Mutations in a nanobody modelled against ribosomal protein L6

A leucine on a helix of ribosomal protein L6, from a bacterium of the Terrabacteria group, lies among the aromatic side chains of the starting nanobody. All structures and binding outcomes described here are computed, not measured.

Target sequence: MSRIGKKPIEIPSGVTIDVKDNLVTVKGPKGEDSQLVSKNLKLEQNDNELNVIASENPTKIENQEHGLFRSLIANMVLGVTEGYQKNSSNRRNRI

Starting nanobody: QVQLQESGGGLVQAGGSLRLSCAASGSTDGIAFTGWYRQAPGKLRELVAAIFSGGGTYYADSVKGRFTISRDNAKNTVYLQMNSLKAEDTAVYYCNANVVRGDDEYYYWGQGTQVTVSS

The predicted pose of the binder on its target:
């Protein structure tokens, strides 16, 4: 189980998340973004958190995907609230 | 800090090939994965491929069999070999690195490189 994949994604006020057929759409003050997530993963939204859920006995590939897609969605939430930075400076995320 | 510099974009005819490069410099320890994204006009940004520090790869269904991601650790460079290009592959391609240090996660993005596929 990926350590990064297990971390909840905080959903700030002003951000909405829609999940349809593993397509995650994130809309916030700075825009909208979407990401198709691997079919091996499930998404659960509780209150102000989104969780990316791996299978009970994930393969190595599934663990890599778990961390990857959790990180991508977390970056989208940041992008639609604060914007994406090009030629990036160091920006810590609270993940 | 990690700096990413893309190169290799350009104009190519449908059916042709390009190789994109993403050179990483700075404190490259802790890169968990490096990915290529693309954004076409009027569309949202899309993950195309990723390579993990352990060597595993991920590909979007739209590019499987046509694109290959690879890494040269000696040069700190990740490549995206794009074969059998289609008009639909026209986009700005961005390199991204995800770095994990302890409980912190950092995202670094390149400037983007234009790929234009003419039919």
């Amino acid at each position: 189980m990926s350590r990064i994949g297990k971390k909840p994604i905080e959903i700030p006020s002003g951000v909405t998340i829609d999940v349809k057929d593993n397509l995650v759409t994130v809309k916030g003050p700075k825009g909208e973004d979407s990401q198709l997530v691997s079919k091996n993963l499930k998404l659960e939204q509780n209150d102000n958190e989104l969780n990316v859920i791996a299978s009970e006995n994930p393969t190595k590939i599934e663990n890599q995907e778990h961390g990857l897609f959790r990180s991508l969605i977390a970056n989208m939430v940041l992008g639609v609230t604060e914007g994406y930075q090009k030629n990036s400076s160091n920006r810590r995320n609270r993940i | 800090q990690v700096q990413l510099q893309e190169s290799g974009g350009g104009l190519v005819q449908a059916g042709g090939s390009l190789r994109l490069s993403c050179a990483a410099s700075g404190s490259t320890d802790g890169i968990a994965f490096t990915g290529w994204y693309r954004q076409a006009p009027g569309k949202l940004r899309e993950l195309v491929a990723a390579i993990f520090s352990g060597g595993g790869t991920y590909y979007a269904d739209s590019v499987k069999g046509r694109f290959t991601i690879s890494r040269d650790n000696a040069k700190n460079t990740v490549y995206l070999q794009m074969n059998s290009l289609k008009a639909e592959d026209t986009a700005v391609y961005y390199c991204n690195a995800n770095v994990v240090r302890g409980d912190d996660e950092y995202y670094y993005w390149g400037q983007g490189t234009q790929v234009t596929v003419s039919s």

Numbering is sequential along each chain, without an antibody scheme. The leucine is target Leu68, initially covered by binder Phe33, Ala50, Phe52 and Tyr58, while CDR3 reaches both ends of the target chain. Each candidate is made from, and compared with, the current lead, at first the starting nanobody.

With p.Asp104Gly + p.Tyr108Ile, the binder's predicted hold on the target loosens. These CDR3 residues originally only graze the target, Asp104 at Arg92 and Tyr108 at Ser88 and Ser89. The candidate has no reliable pose, and those faint contacts do not explain the loss.

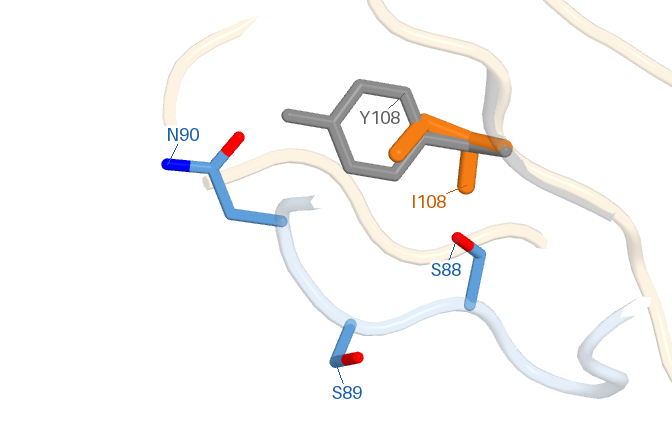
The p.Tyr108Ile mutation, overlaid on the earlier pose near target Ser88, Ser89 and Asn90, with the old side chain gray, the new one orange and target residues blue. Each close-up shows one of several predicted models, with close polar atoms joined by dashes; the text goes by what most predictions agree on, which may be fewer bonds.

In the event of p.Tyr58Gln, predicted affinity stays about the same. In CDR2, the ring lying against target Leu68 and Phe69 gives way to an amide that hydrogen-bonds to the backbone of target Ile61. The polar contact may offset the lost packing, but Tyr58 is retained.

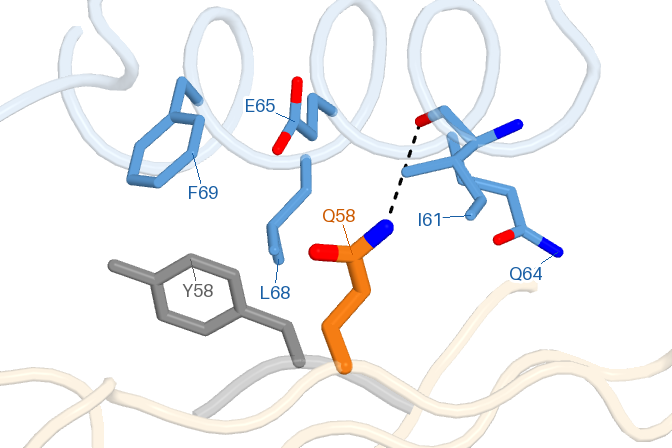
The p.Tyr58Gln mutation with target Ile61, Leu68 and Phe69.

The computed effect of p.Ala50Lys + p.Phe52Tyr on binding is negative. Both original CDR2 residues rest on target Leu68, with Phe52 also meeting Gln64, and the candidate cannot be placed with confidence. A charge or a hydroxyl may suit this nonpolar surface poorly, though their effects are not separated.

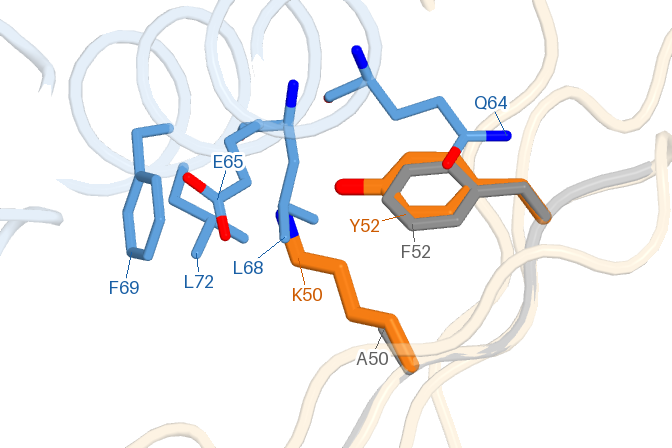
The p.Ala50Lys + p.Phe52Tyr pair, overlaid on the earlier pose near target Gln64 and Leu68.

In the p.Phe33Arg variant, modelled recognition of the target is poorer than in the current lead. The CDR1 phenylalanine sits against target Leu68, Ser71 and Leu72, whereas arginine yields no dependable pose. A flexible, charged side chain is probably a poor substitute for a ring on these leucines.

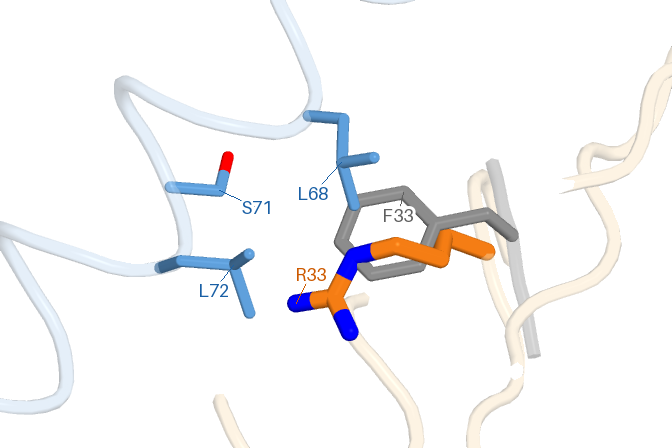
The p.Phe33Arg mutation with target Leu68, Ser71 and Leu72.

One would expect the p.Gly56Met + p.Tyr108Ala variant to bind more weakly than the current lead. Gly56, in CDR2, only brushes target Gln64, and Tyr108 is similarly peripheral. No trustworthy pose emerges, so the cause is unresolved.

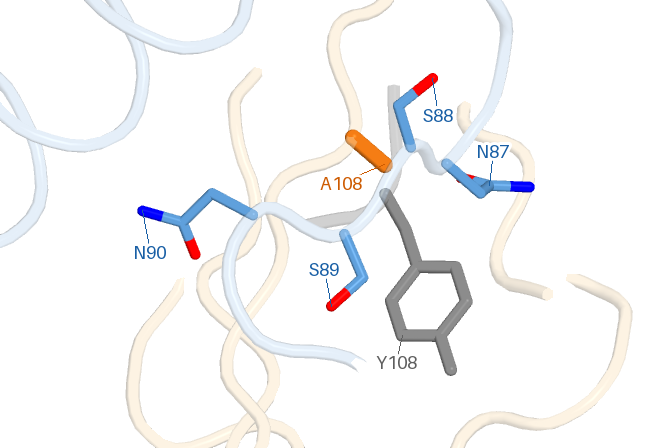
The p.Tyr108Ala mutation with target Asn87, Ser88, Ser89 and Asn90.

With p.Phe52Leu, the modelled hold on the target is essentially unchanged. Leucine keeps the contact with target Gln64 but no longer reaches Leu68, and binder Gly102 loses its backbone hydrogen bond to target Arg3. This background appears to tolerate the smaller side chain, and the current lead stands.

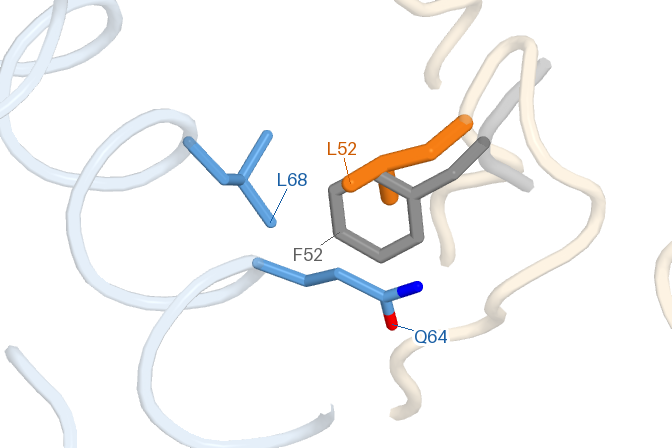
The p.Phe52Leu mutation with target Gln64 and Leu68.

In the event of p.Glu105His, affinity is predicted to decrease. The CDR3 glutamate forms a salt bridge with target Arg70 and a hydrogen bond to Ser71, while the histidine candidate has no reliable pose. Removing a negative charge beside basic target residues is a plausible cause.

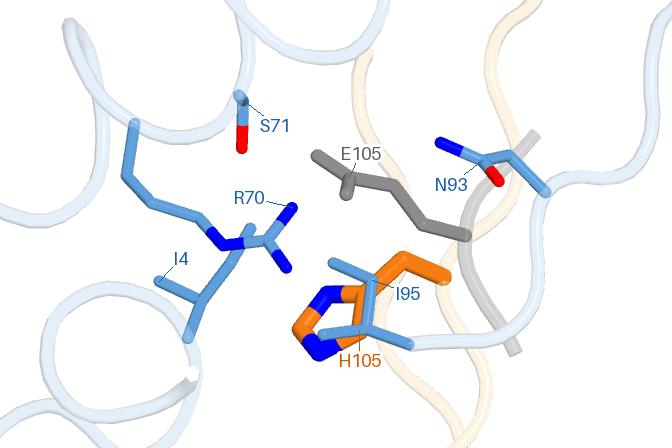
The p.Glu105His mutation with target Ile4, Arg70 and Ser71.

The predicted effect of p.Gly54Asp on binding is positive. Glycine at this CDR2 position has no stable contact, whereas aspartate forms a salt bridge with target Lys60 and a hydrogen bond to Gln64. The carboxylate appears to add a polar anchor beside the nonpolar patch. This candidate becomes the current lead.

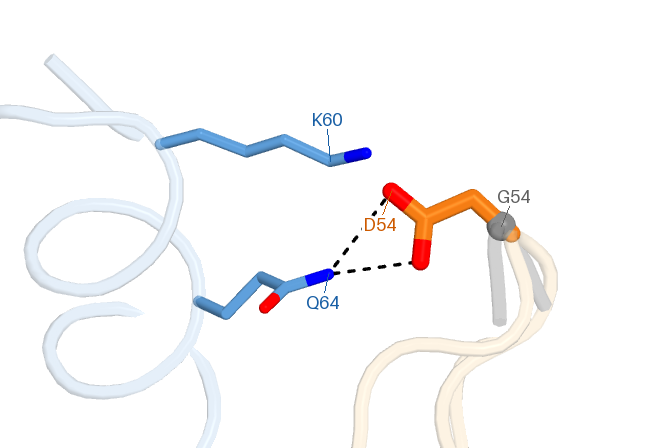
The p.Gly54Asp mutation with target Lys60 and Gln64.

In the p.Tyr106Phe variant, predicted recognition roughly equals that of the current lead. The CDR3 tyrosine only skims target Ser88; phenylalanine lies against Arg91, while binder Glu105 loses contact with target Ile4. The hydroxyl seems to matter little, and the mutation is not adopted.

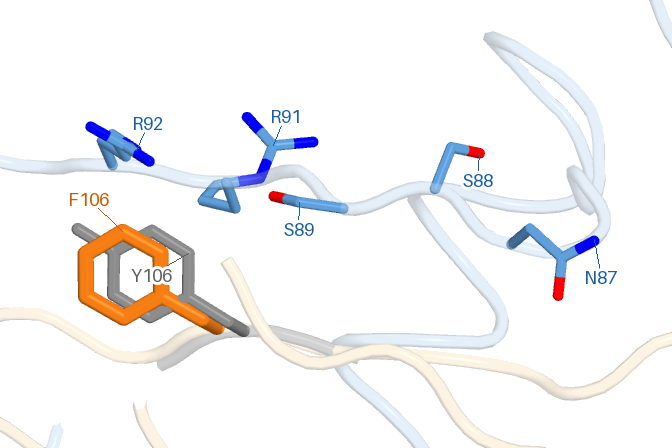
The p.Tyr106Phe mutation with target Ser88 and Arg91.

One would expect the p.Gly56Ala variant to bind less tightly than the current lead. Alanine, like glycine, hardly meets target Gln64, so the local contacts offer no explanation. Farther away, binder Trp109 loses its hydrogen bond to target Asn75 and binder Tyr107 leaves target Leu78, which may contribute.

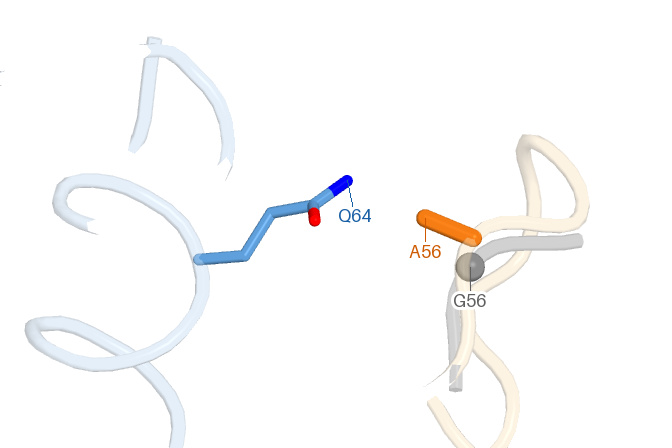
The p.Gly56Ala mutation with target Gln64.

With p.Tyr107Met + p.Tyr108His, the computed hold on the target tightens. Tyr107 lies against target Ser71, Asn75 and Leu78. Methionine keeps Ser71 and Asn75, adds Leu72 and Ile95, and forms a backbone-to-backbone hydrogen bond with target Asn93. His108 rests on target Arg92, where tyrosine only grazed Ser88. The pose shifts, and framework Arg45 gains a salt bridge with target Asp33. A flexible side chain may fit better between the helix and the target's C-terminal tail, but neither mutation can be credited alone. Both enter the current lead.

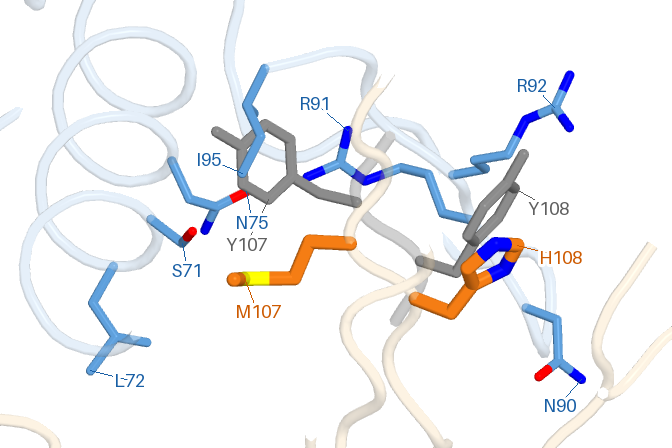
The p.Tyr107Met + p.Tyr108His pair with target Ser71, Leu72, Asn75, Arg92 and Ile95.

In the event of p.Phe52Leu on this new background, predicted affinity falls. Leucine again keeps target Gln64 and gives up Leu68, but now binder Asp54 also loses its salt bridge to target Lys60. The ring may help position that aspartate, which would explain why the same mutation was neutral before Asp54 was present.

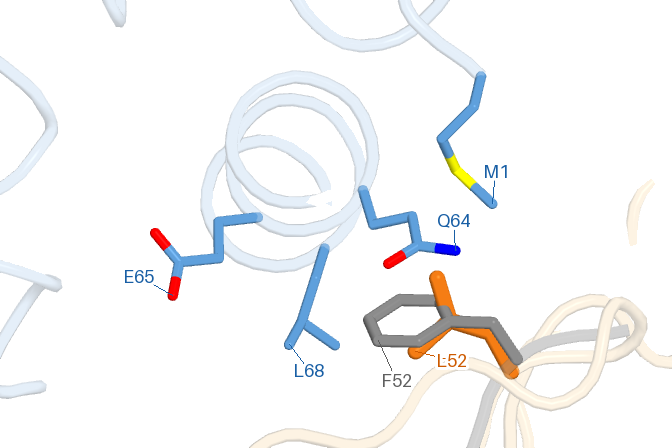
The p.Phe52Leu mutation with target Met1, Gln64 and Leu68.

The modelled effect of p.Asn98Leu on binding is strongly positive. The CDR3 asparagine scarcely reaches target Ser71 and Ile95, whereas leucine packs against both and against Ile4. A nonpolar side chain probably suits the space between these isoleucines better than an amide does. Binder Glu105 also gains salt bridges to target Arg3 and Lys7, although Asp103 loses its bridge to Arg3, and Ala50 and Tyr58 release target Leu68. This candidate becomes the current lead.

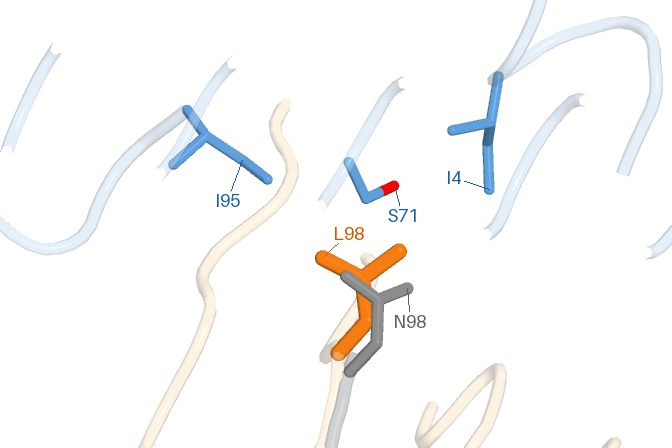
The p.Asn98Leu mutation with target Ile4, Ser71 and Ile95.

In the p.His108Leu variant, computed recognition is poorer than in the current lead. Histidine by now hydrogen-bonds to target Asn93, while leucine simply lies against Arg92. Binder Asp103 also loses its backbone hydrogen bond to target Lys7. The polar tail appears to favor a hydrogen-bonding partner here, consistent with the earlier candidates carrying isoleucine or alanine, although those had additional mutations.

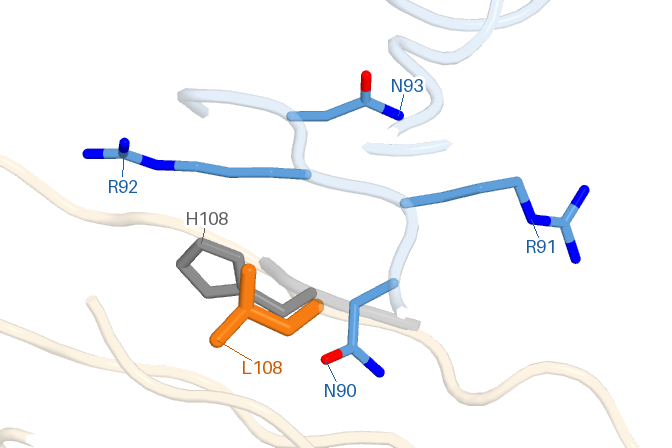
The p.His108Leu mutation with target Arg92 and Asn93.

One would expect the p.Asp54Ser + p.Asp104Glu variant to bind more weakly than the current lead. Ser54 preserves the hydrogen bond to target Gln64 but cannot form the salt bridge with Lys60. Asp104 packs against and ion-pairs with target Arg94, whereas the longer glutamate finds no stable partner. Either loss could be responsible.

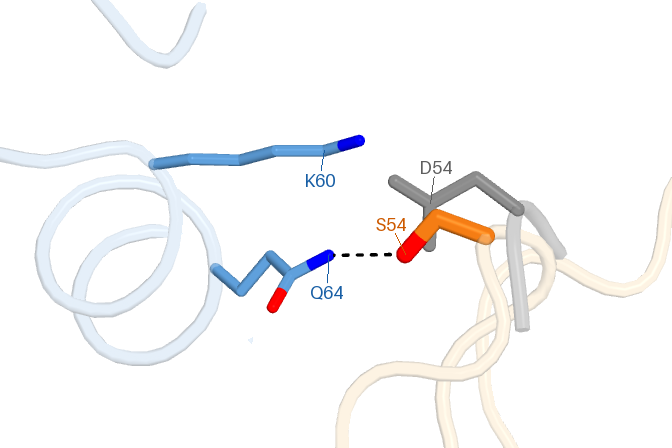
The p.Asp54Ser mutation with target Lys60 and Gln64.

With p.Gly56Asp, the predicted hold on the target stays much the same. Where glycine only brushes target Gln64, aspartate packs against it and forms a salt bridge with Lys60. Binder Asp54 already engages that lysine, so another carboxylate may add little. Gly56 is retained.

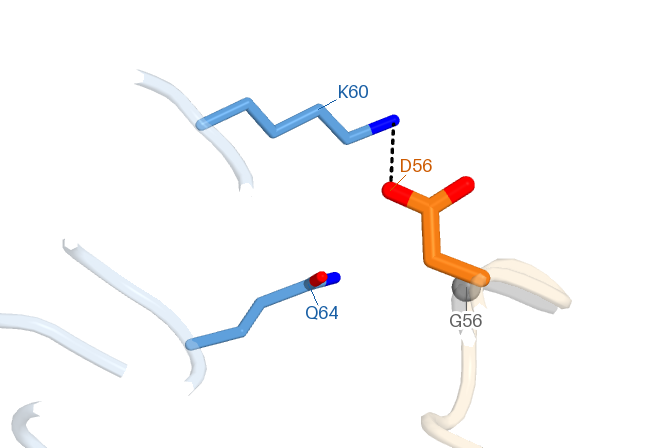
The p.Gly56Asp mutation with target Lys60 and Gln64.

The best design overall carries p.Gly54Asp + p.Asn98Leu + p.Tyr107Met + p.Tyr108His. It is predicted to bind far better than the starting nanobody, with a confidently modelled interface.

Final nanobody: QVQLQESGGGLVQAGGSLRLSCAASGSTDGIAFTGWYRQAPGKLRELVAAIFSDGGTYYADSVKGRFTISRDNAKNTVYLQMNSLKAEDTAVYYCNALVVRGDDEYMHWGQGTQVTVSS

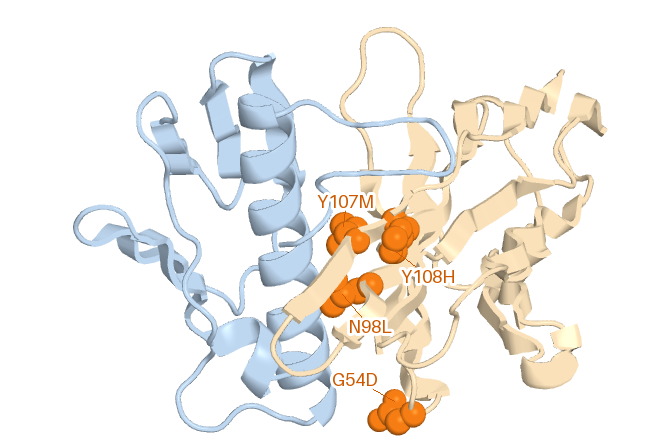
The final complex, with the target pale blue, the binder pale orange and side chains that differ from the start as orange spheres.

For this target, the predictions favor a nonpolar center with acidic edges. Binder Phe33 and Phe52 cover target Leu68 and Met1, and framework Tyr37 and Leu47 extend the packing to target Leu72 and Phe69. Leucine at binder position 98, the largest predicted gain, contacts target Ile4, Ser71 and Ile95. Met107, tested only together with His108, links the helix to the tail.

At the edges, the predictions favor binder Asp54 facing target Lys60, Glu105 facing Arg3 and Lys7, Asp104 facing Arg94, and a hydrogen-bonding histidine at 108 facing Asn93. Positions 58 and 106 tolerate the substitutions tried, and position 56 accepts aspartate without benefit. The predictions argue against arginine at 33, alanine at 56, leucine at 108, replacing the acid at 105 with histidine, and shrinking Phe52 to leucine once Asp54 is in place.